Engineer: Which surface does the binder cover on this target, a 4-vinyl reductase 4VR domain-containing protein from a Gemmatimonadaceae bacterium? The binder is a 65-residue minibinder.

Target: MRSDVDHSRNPHEAMIGLSTPTLHRLRAAANRALGDSAFTELREAGYAGGAPVFRAFLEWAASEGAESVGDLELGEFSDLIEKFFAAAGWGTLRLRPLADVLAVVEIDDCWEAKDSQRSEAPTCSITTGALTGFLEQIADYPMAALEYRCLSCGDERCEFVVGNPLAVQFAYEQIAAGKPIEAISAAKS

Starting design: MPTEKFKEDFLRFLLRRMPDLSEEEFIELLEEAVSVYKDYDKEEIKEYKKRVLKIREEVKEEEEQ

Predicted structure:
Amino acid sequence: MRSDVDHSRNPHEAMIGLSTPTLHRLRAAANRALGDSAFTELREAGYAGGAPVFRAFLEWAASEGAESVGDLELGEFSDLIEKFFAAAGWGTLRLRPLADVLAVVEIDDCWEAKDSQRSEAPTCSITTGALTGFLEQIADYPMAALEYRCLSCGDERCEFVVGNPLAVQFAYEQIAAGKPIEAISAAKS
Amino acid sequence: MPTEKFKEDFLRFLLRRMPDLSEEEFIELLEEAVSVYKDYDKEEIKEYKKRVLKIREEVKEEEEQ
Repeated sequence: MRSDVDHSRNPHEAMIGLSTPTLHRLRAAANRALGDSAFTELREAGYAGGAPVFRAFLEWAASEGAESVGDLELGEFSDLIEKFFAAAGWGTLRLRPLADVLAVVEIDDCWEAKDSQRSEAPTCSITTGALTGFLEQIADYPMAALEYRCLSCGDERCEFVVGNPLAVQFAYEQIAAGKPIEAISAAKS
Repeated sequence: MPTEKFKEDFLRFLLRRMPDLSEEEFIELLEEAVSVYKDYDKEEIKEYKKRVLKIREEVKEEEEQ
């Protein structure tokens, strides 16, 4: 076999498979050790992994016939990431527009919140970071993500506002003040 | 649930991830951000922009120490 063994080159470099119980034990240990800082540190960990996840997505998308994901319409991009993240066991992830520089990521059965303890605040810190790092790869522009609905809080799914970091910050402040996400869009609020 | 301290801490986190933008580039990013909130009270938007710029300056000074 010459240098044509392609199966091991990209998935092995920065990607391994771990079961969700292992990840939950690591999250629990981080929460015990770091207290109020745990969310930020876990988000940073997720963020570091975003680029490798995006590279895996590109290879998978190419194998599905989509060679230029950066040129796709939002709906087409959303369909691809839904399939990719579902196959990865992350959950059923869909992306939808909210405003010019804001979108919503919805995740049904998100691994990070599914079967977790009930919480007063959204808990998907690793996913938040990973979405940020992932989306920055295609946007080639600073991004932020913030979870405003979470399965662990009793919501039907996990929902994240994503996009321009300063728009995300303001949207977060409005949501925290009680505005529904659908009322944040400037034209029809 | 979210406190004023928590909201400020998240804004500082975001601003620390964008240290290399020039003042002009940053203002463009901020104006783009607030453009989605055109139906909001003008004074509320003005106050948000002031807060962002203030904290950005604080973050820059912290990085220089």

Analyst: It covers the target helix running from P165 to A176, nearby loops around V101 and Y141, and part of another helix bearing R43. All structures and outcomes here are computed predictions, not measurements.

Engineer: What does M1->K do at the tip of the binder?

Analyst: The mutant ranks lower than the starting design. Neither side chain holds a steady target contact. Binder V36 loses target A99 and binder L14 gains target A144, but these distant shifts offer no clear explanation.

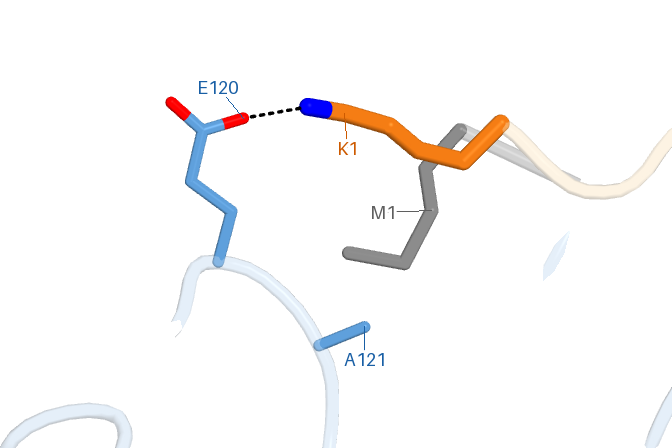
M1->K near target E120 and A121, with the old side chain gray, the new one orange and target residues blue. Each close-up shows one of several predicted models, with close polar atoms joined by dashes; a bond that most other predictions lack is treated as absent in the text.

Engineer: And E44->H, in the binder's third helix?

Analyst: It ranks far lower. The glutamate packs against target F170 and hydrogen-bonds to Q174, whereas with histidine the binder cannot be placed reliably. A rigid ring may be unable to reproduce that reach and geometry.

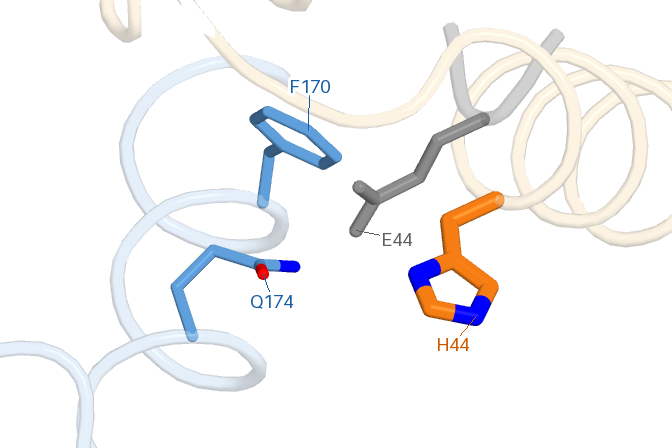
Binder E44->H with target F170 and Q174.

Engineer: How does F10->E fare in the first helix?

Analyst: This mutant ranks far higher and becomes the working design. Phenylalanine lies against target R43 and L146; glutamate gives up L146 and forms a salt bridge with R43. That arginine seems better served by an opposite charge than by an aromatic neighbor.

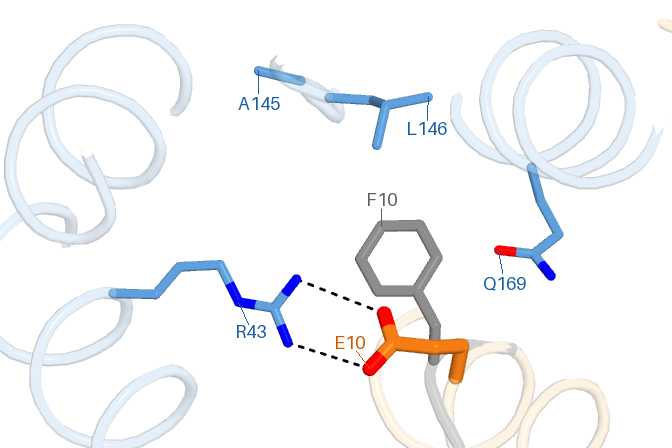
F10->E with target R43, A145, L146 and Q169.

Engineer: With E10 in place, what about L21->F?

Analyst: It ranks lower. This loop position has no stable contact with the target before or after. Binder L29 stops packing against target N164, among other shifts, so the larger ring may disturb the binder's own arrangement.

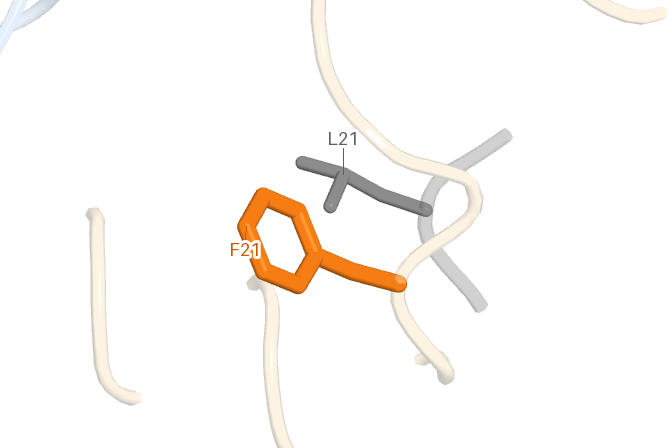
L21->F, with no target residue close enough to draw.

Engineer: What comes of A33->I in the second helix?

Analyst: The mutant ranks far below the working design. Alanine sits against target L166 and A167, and isoleucine leaves no dependable model of the complex. Probably the helices approach too closely here for a branched side chain.

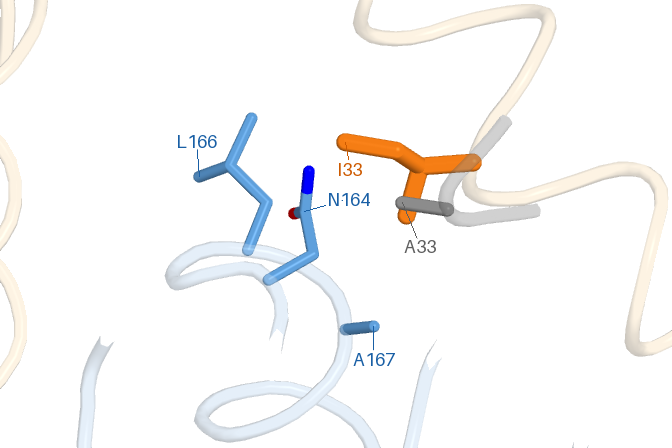
A33->I with target N164, L166 and A167.

Engineer: And Y37->F, in the following loop?

Analyst: It ranks higher, so the working design now carries E10 and F37. Tyrosine hydrogen-bonds to the target backbone at A167 and A171. Phenylalanine forfeits those bonds but keeps the packing on A167, F170 and I184 and adds A171. In this greasy pocket, the hydroxyl may cost more to bury than its bonds repay.

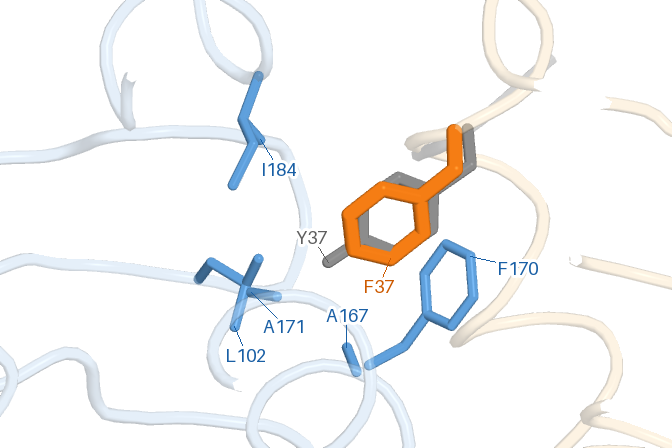
Y37->F with target L102, A167, F170, A171 and I184.

Engineer: Back in the first helix, where does F13->W land?

Analyst: Lower than the working design. Phenylalanine rests on target T40, R43 and E44. Tryptophan adds a hydrogen bond to target E44 but leaves T40, suggesting that the new bond does not compensate for a poorer fit.

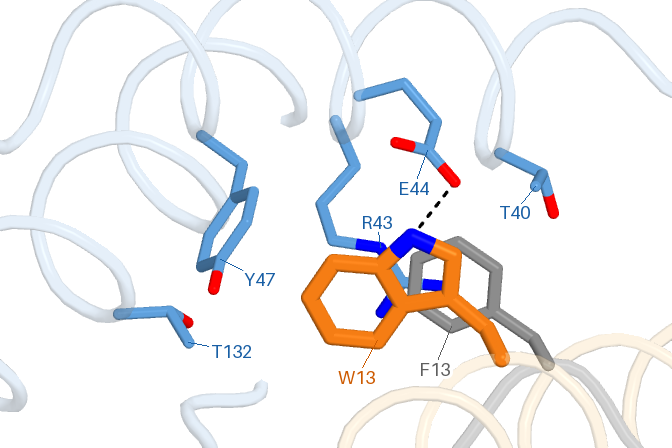
F13->W with target T40, R43, E44, Y47 and T132.

Engineer: What happens with V36->P at the end of the second helix?

Analyst: That mutant ranks far lower. Valine touches target A99, D100 and V101, while proline retains only V101. Proline also lacks a backbone amide hydrogen, so it may distort the helix just ahead of binder F37.

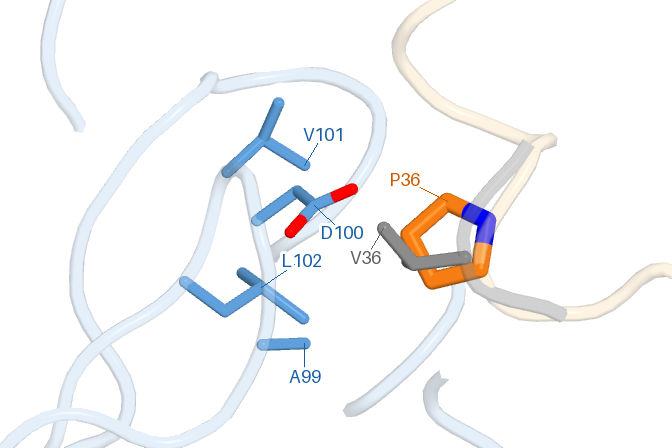
V36->P with target A99, D100, V101 and L102.

Engineer: How about R51->K in the third helix?

Analyst: It falls far lower in the ranking. Both residues form a salt bridge with target E173, so the contacts do not explain the size of the drop. Arginine's broad guanidinium group may hold the carboxylate in a way lysine cannot.

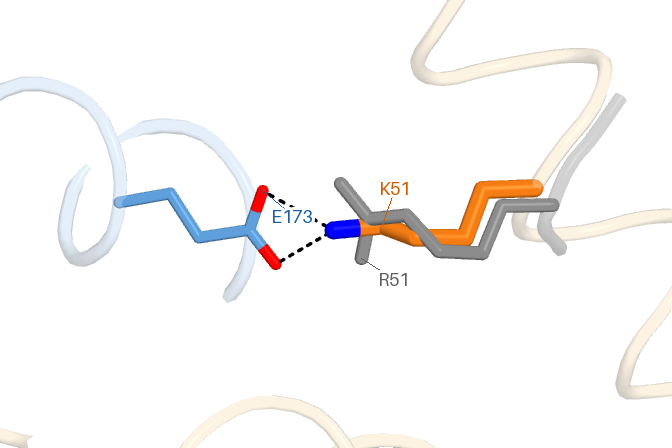
R51->K with target E173.

Engineer: And L29->Y in the second helix?

Analyst: The substitution ranks lower. Leucine packs against target Y141, N164 and L166, and its backbone hydrogen-bonds to N164. Tyrosine still has a hydrogen bond to N164 and keeps L166, but loses Y141. The longer, flat ring probably fits this junction less well.

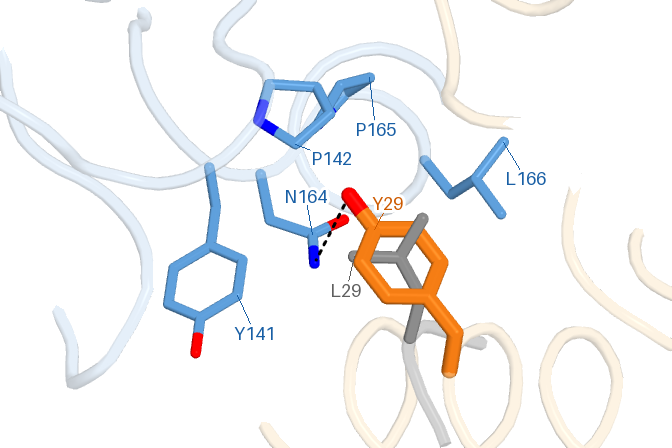
L29->Y with target Y141, P142, N164, P165 and L166.

Engineer: What does Y48->R do in the third helix?

Analyst: It ranks far lower. Tyrosine lies against target Q169 and F170 and hydrogen-bonds to the backbone of L166. Arginine bonds to the F170 backbone instead and forms a salt bridge with E173. Those gains apparently cannot replace the tyrosine's hold on L166 and Q169.

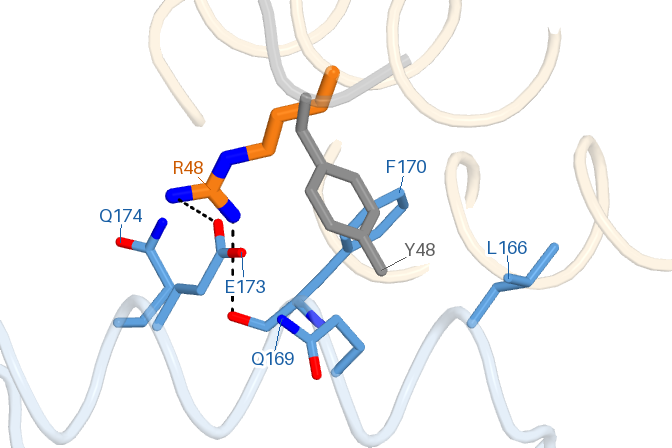
Y48->R with target L166, Q169, F170, E173 and Q174.

Engineer: What about F6->Y in the first helix?

Analyst: This one ranks lower. Either ring packs against target Y172, and the added hydroxyl finds no hydrogen-bond partner on the target. Neighboring binder K7 loses its backbone bond to target Q169, which may contribute.

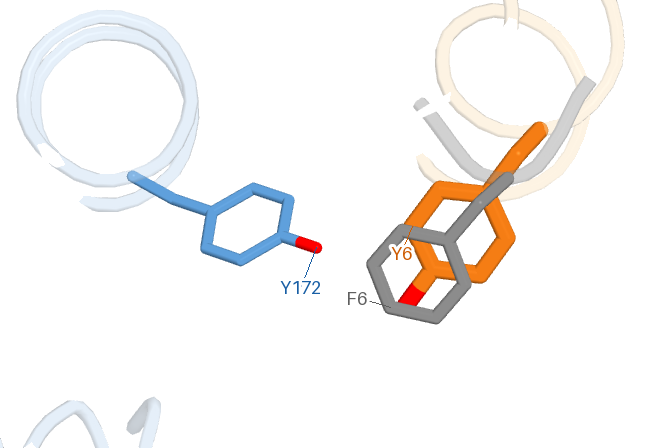
F6->Y with target Y172.

Engineer: How does E32->W compare, in the second helix?

Analyst: The mutant places lower. Glutamate touches target V101 and hydrogen-bonds to Y141, while tryptophan keeps just the V101 contact. The polar link seems more useful here than extra bulk.

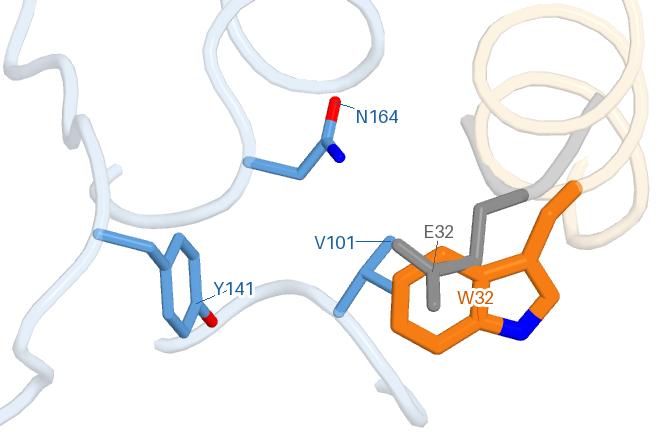
E32->W with target V101, Y141 and N164.

Engineer: And L30->F on that same helix?

Analyst: It ranks about level, and the working design keeps leucine. Both side chains pack against target L166, so there appears to be room for a ring but no net benefit from it.

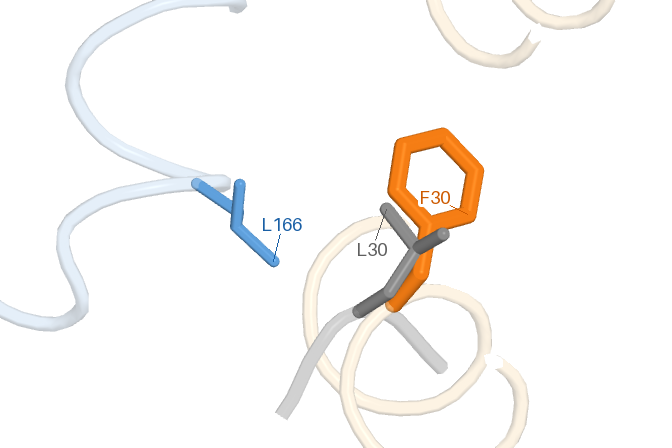
L30->F with target L166.

Engineer: What follows from D39->G, in the loop before the third helix?

Analyst: The ranking is essentially unchanged, and aspartate stays. It only grazes target A187, and glycine makes no lasting contact, so this side chain probably contributes little.

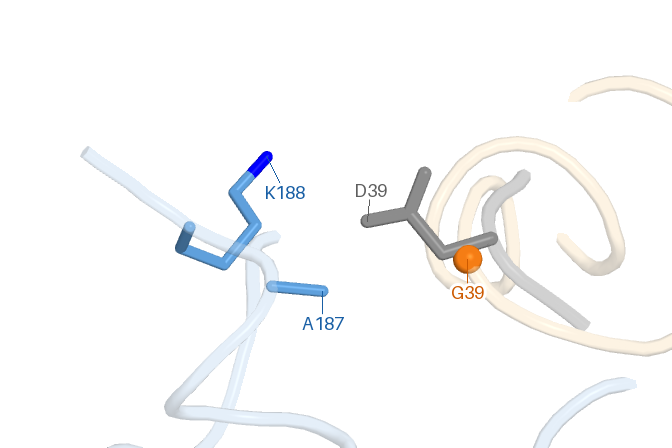
D39->G with target A187 and K188.

Engineer: Where does Y48->L come out?

Analyst: Far lower than the working design. Leucine still reaches target F170 but loses both the Q169 packing and the bond to the L166 backbone. Hydrophobic contact with F170 alone seems insufficient.

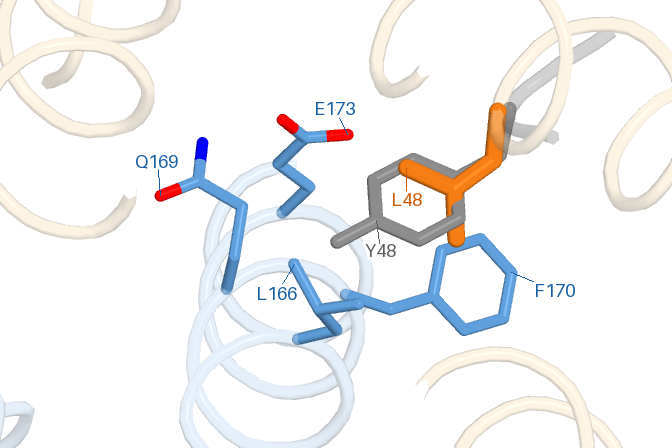
Y48->L with target L166, Q169, F170 and E173.

Engineer: And L30->V?

Analyst: It ranks lower. Valine merely brushes target L166, where leucine packs against it. Since phenylalanine is tolerated, the position seems to need a side chain long enough to span the gap.

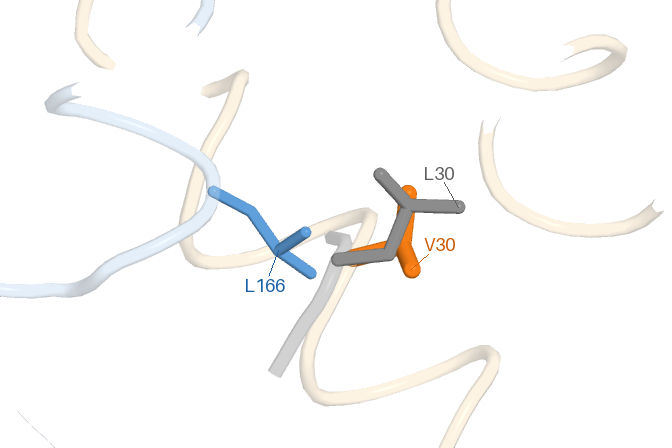
L30->V with target L166.

Engineer: What about Y48->F?

Analyst: The mutant ranks far lower. The ring keeps target Q169 and F170 and also touches E173, but the bond to the L166 backbone disappears. Only the hydroxyl is removed, and arginine and leucine lose the same bond, so it is probably an anchor. Binder position 37 favors the same substitution, which shows that a hydroxyl's value depends on its surroundings.

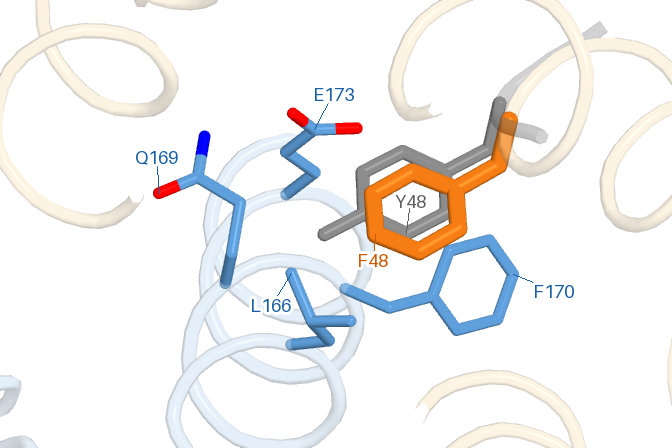
Y48->F with target L166, Q169, F170 and E173.

Engineer: Which design is best overall?

Analyst: The one carrying F10->E and Y37->F. It ranks far higher than the start, and its interface is predicted with confidence.

Final design: MPTEKFKEDELRFLLRRMPDLSEEEFIELLEEAVSVFKDYDKEEIKEYKKRVLKIREEVKEEEEQ

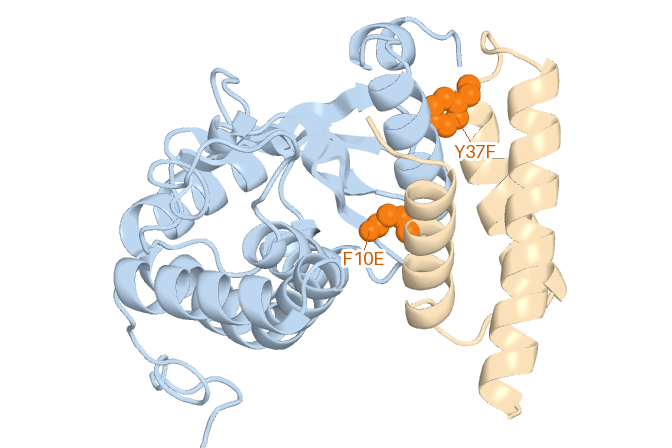
The final complex, with the target pale blue, the binder pale orange and the side chains that differ from the start as orange spheres.

Engineer: So what does this target want from a binder?

Analyst: The predictions favor close nonpolar packing around target L166, A167 and F170. On the binder, that means a small alanine at 33, phenylalanine at 37, leucine at 29, and leucine or phenylalanine at 30. Further out, binder V36 covers the target's A99 to V101 stretch, while phenylalanines at 6 and 13 rest on target Y172 and the R43 helix, respectively.

They also favor specific polar pairs: binder E10 with target R43, binder R51 with target E173, binder E44 with target Q174, binder E32 with target Y141, and the hydroxyl of binder Y48 with the target's L166 backbone.

They disfavor added bulk at binder positions 13, 29, 32 and 33, a shorter side chain at 30, proline at 36, histidine at 44 and a hydroxyl on the ring at 6 or 37. Even a conservative swap at 48 or 51 ranks far lower, and positions away from the target, such as 1 and 21, cannot be assumed free to change.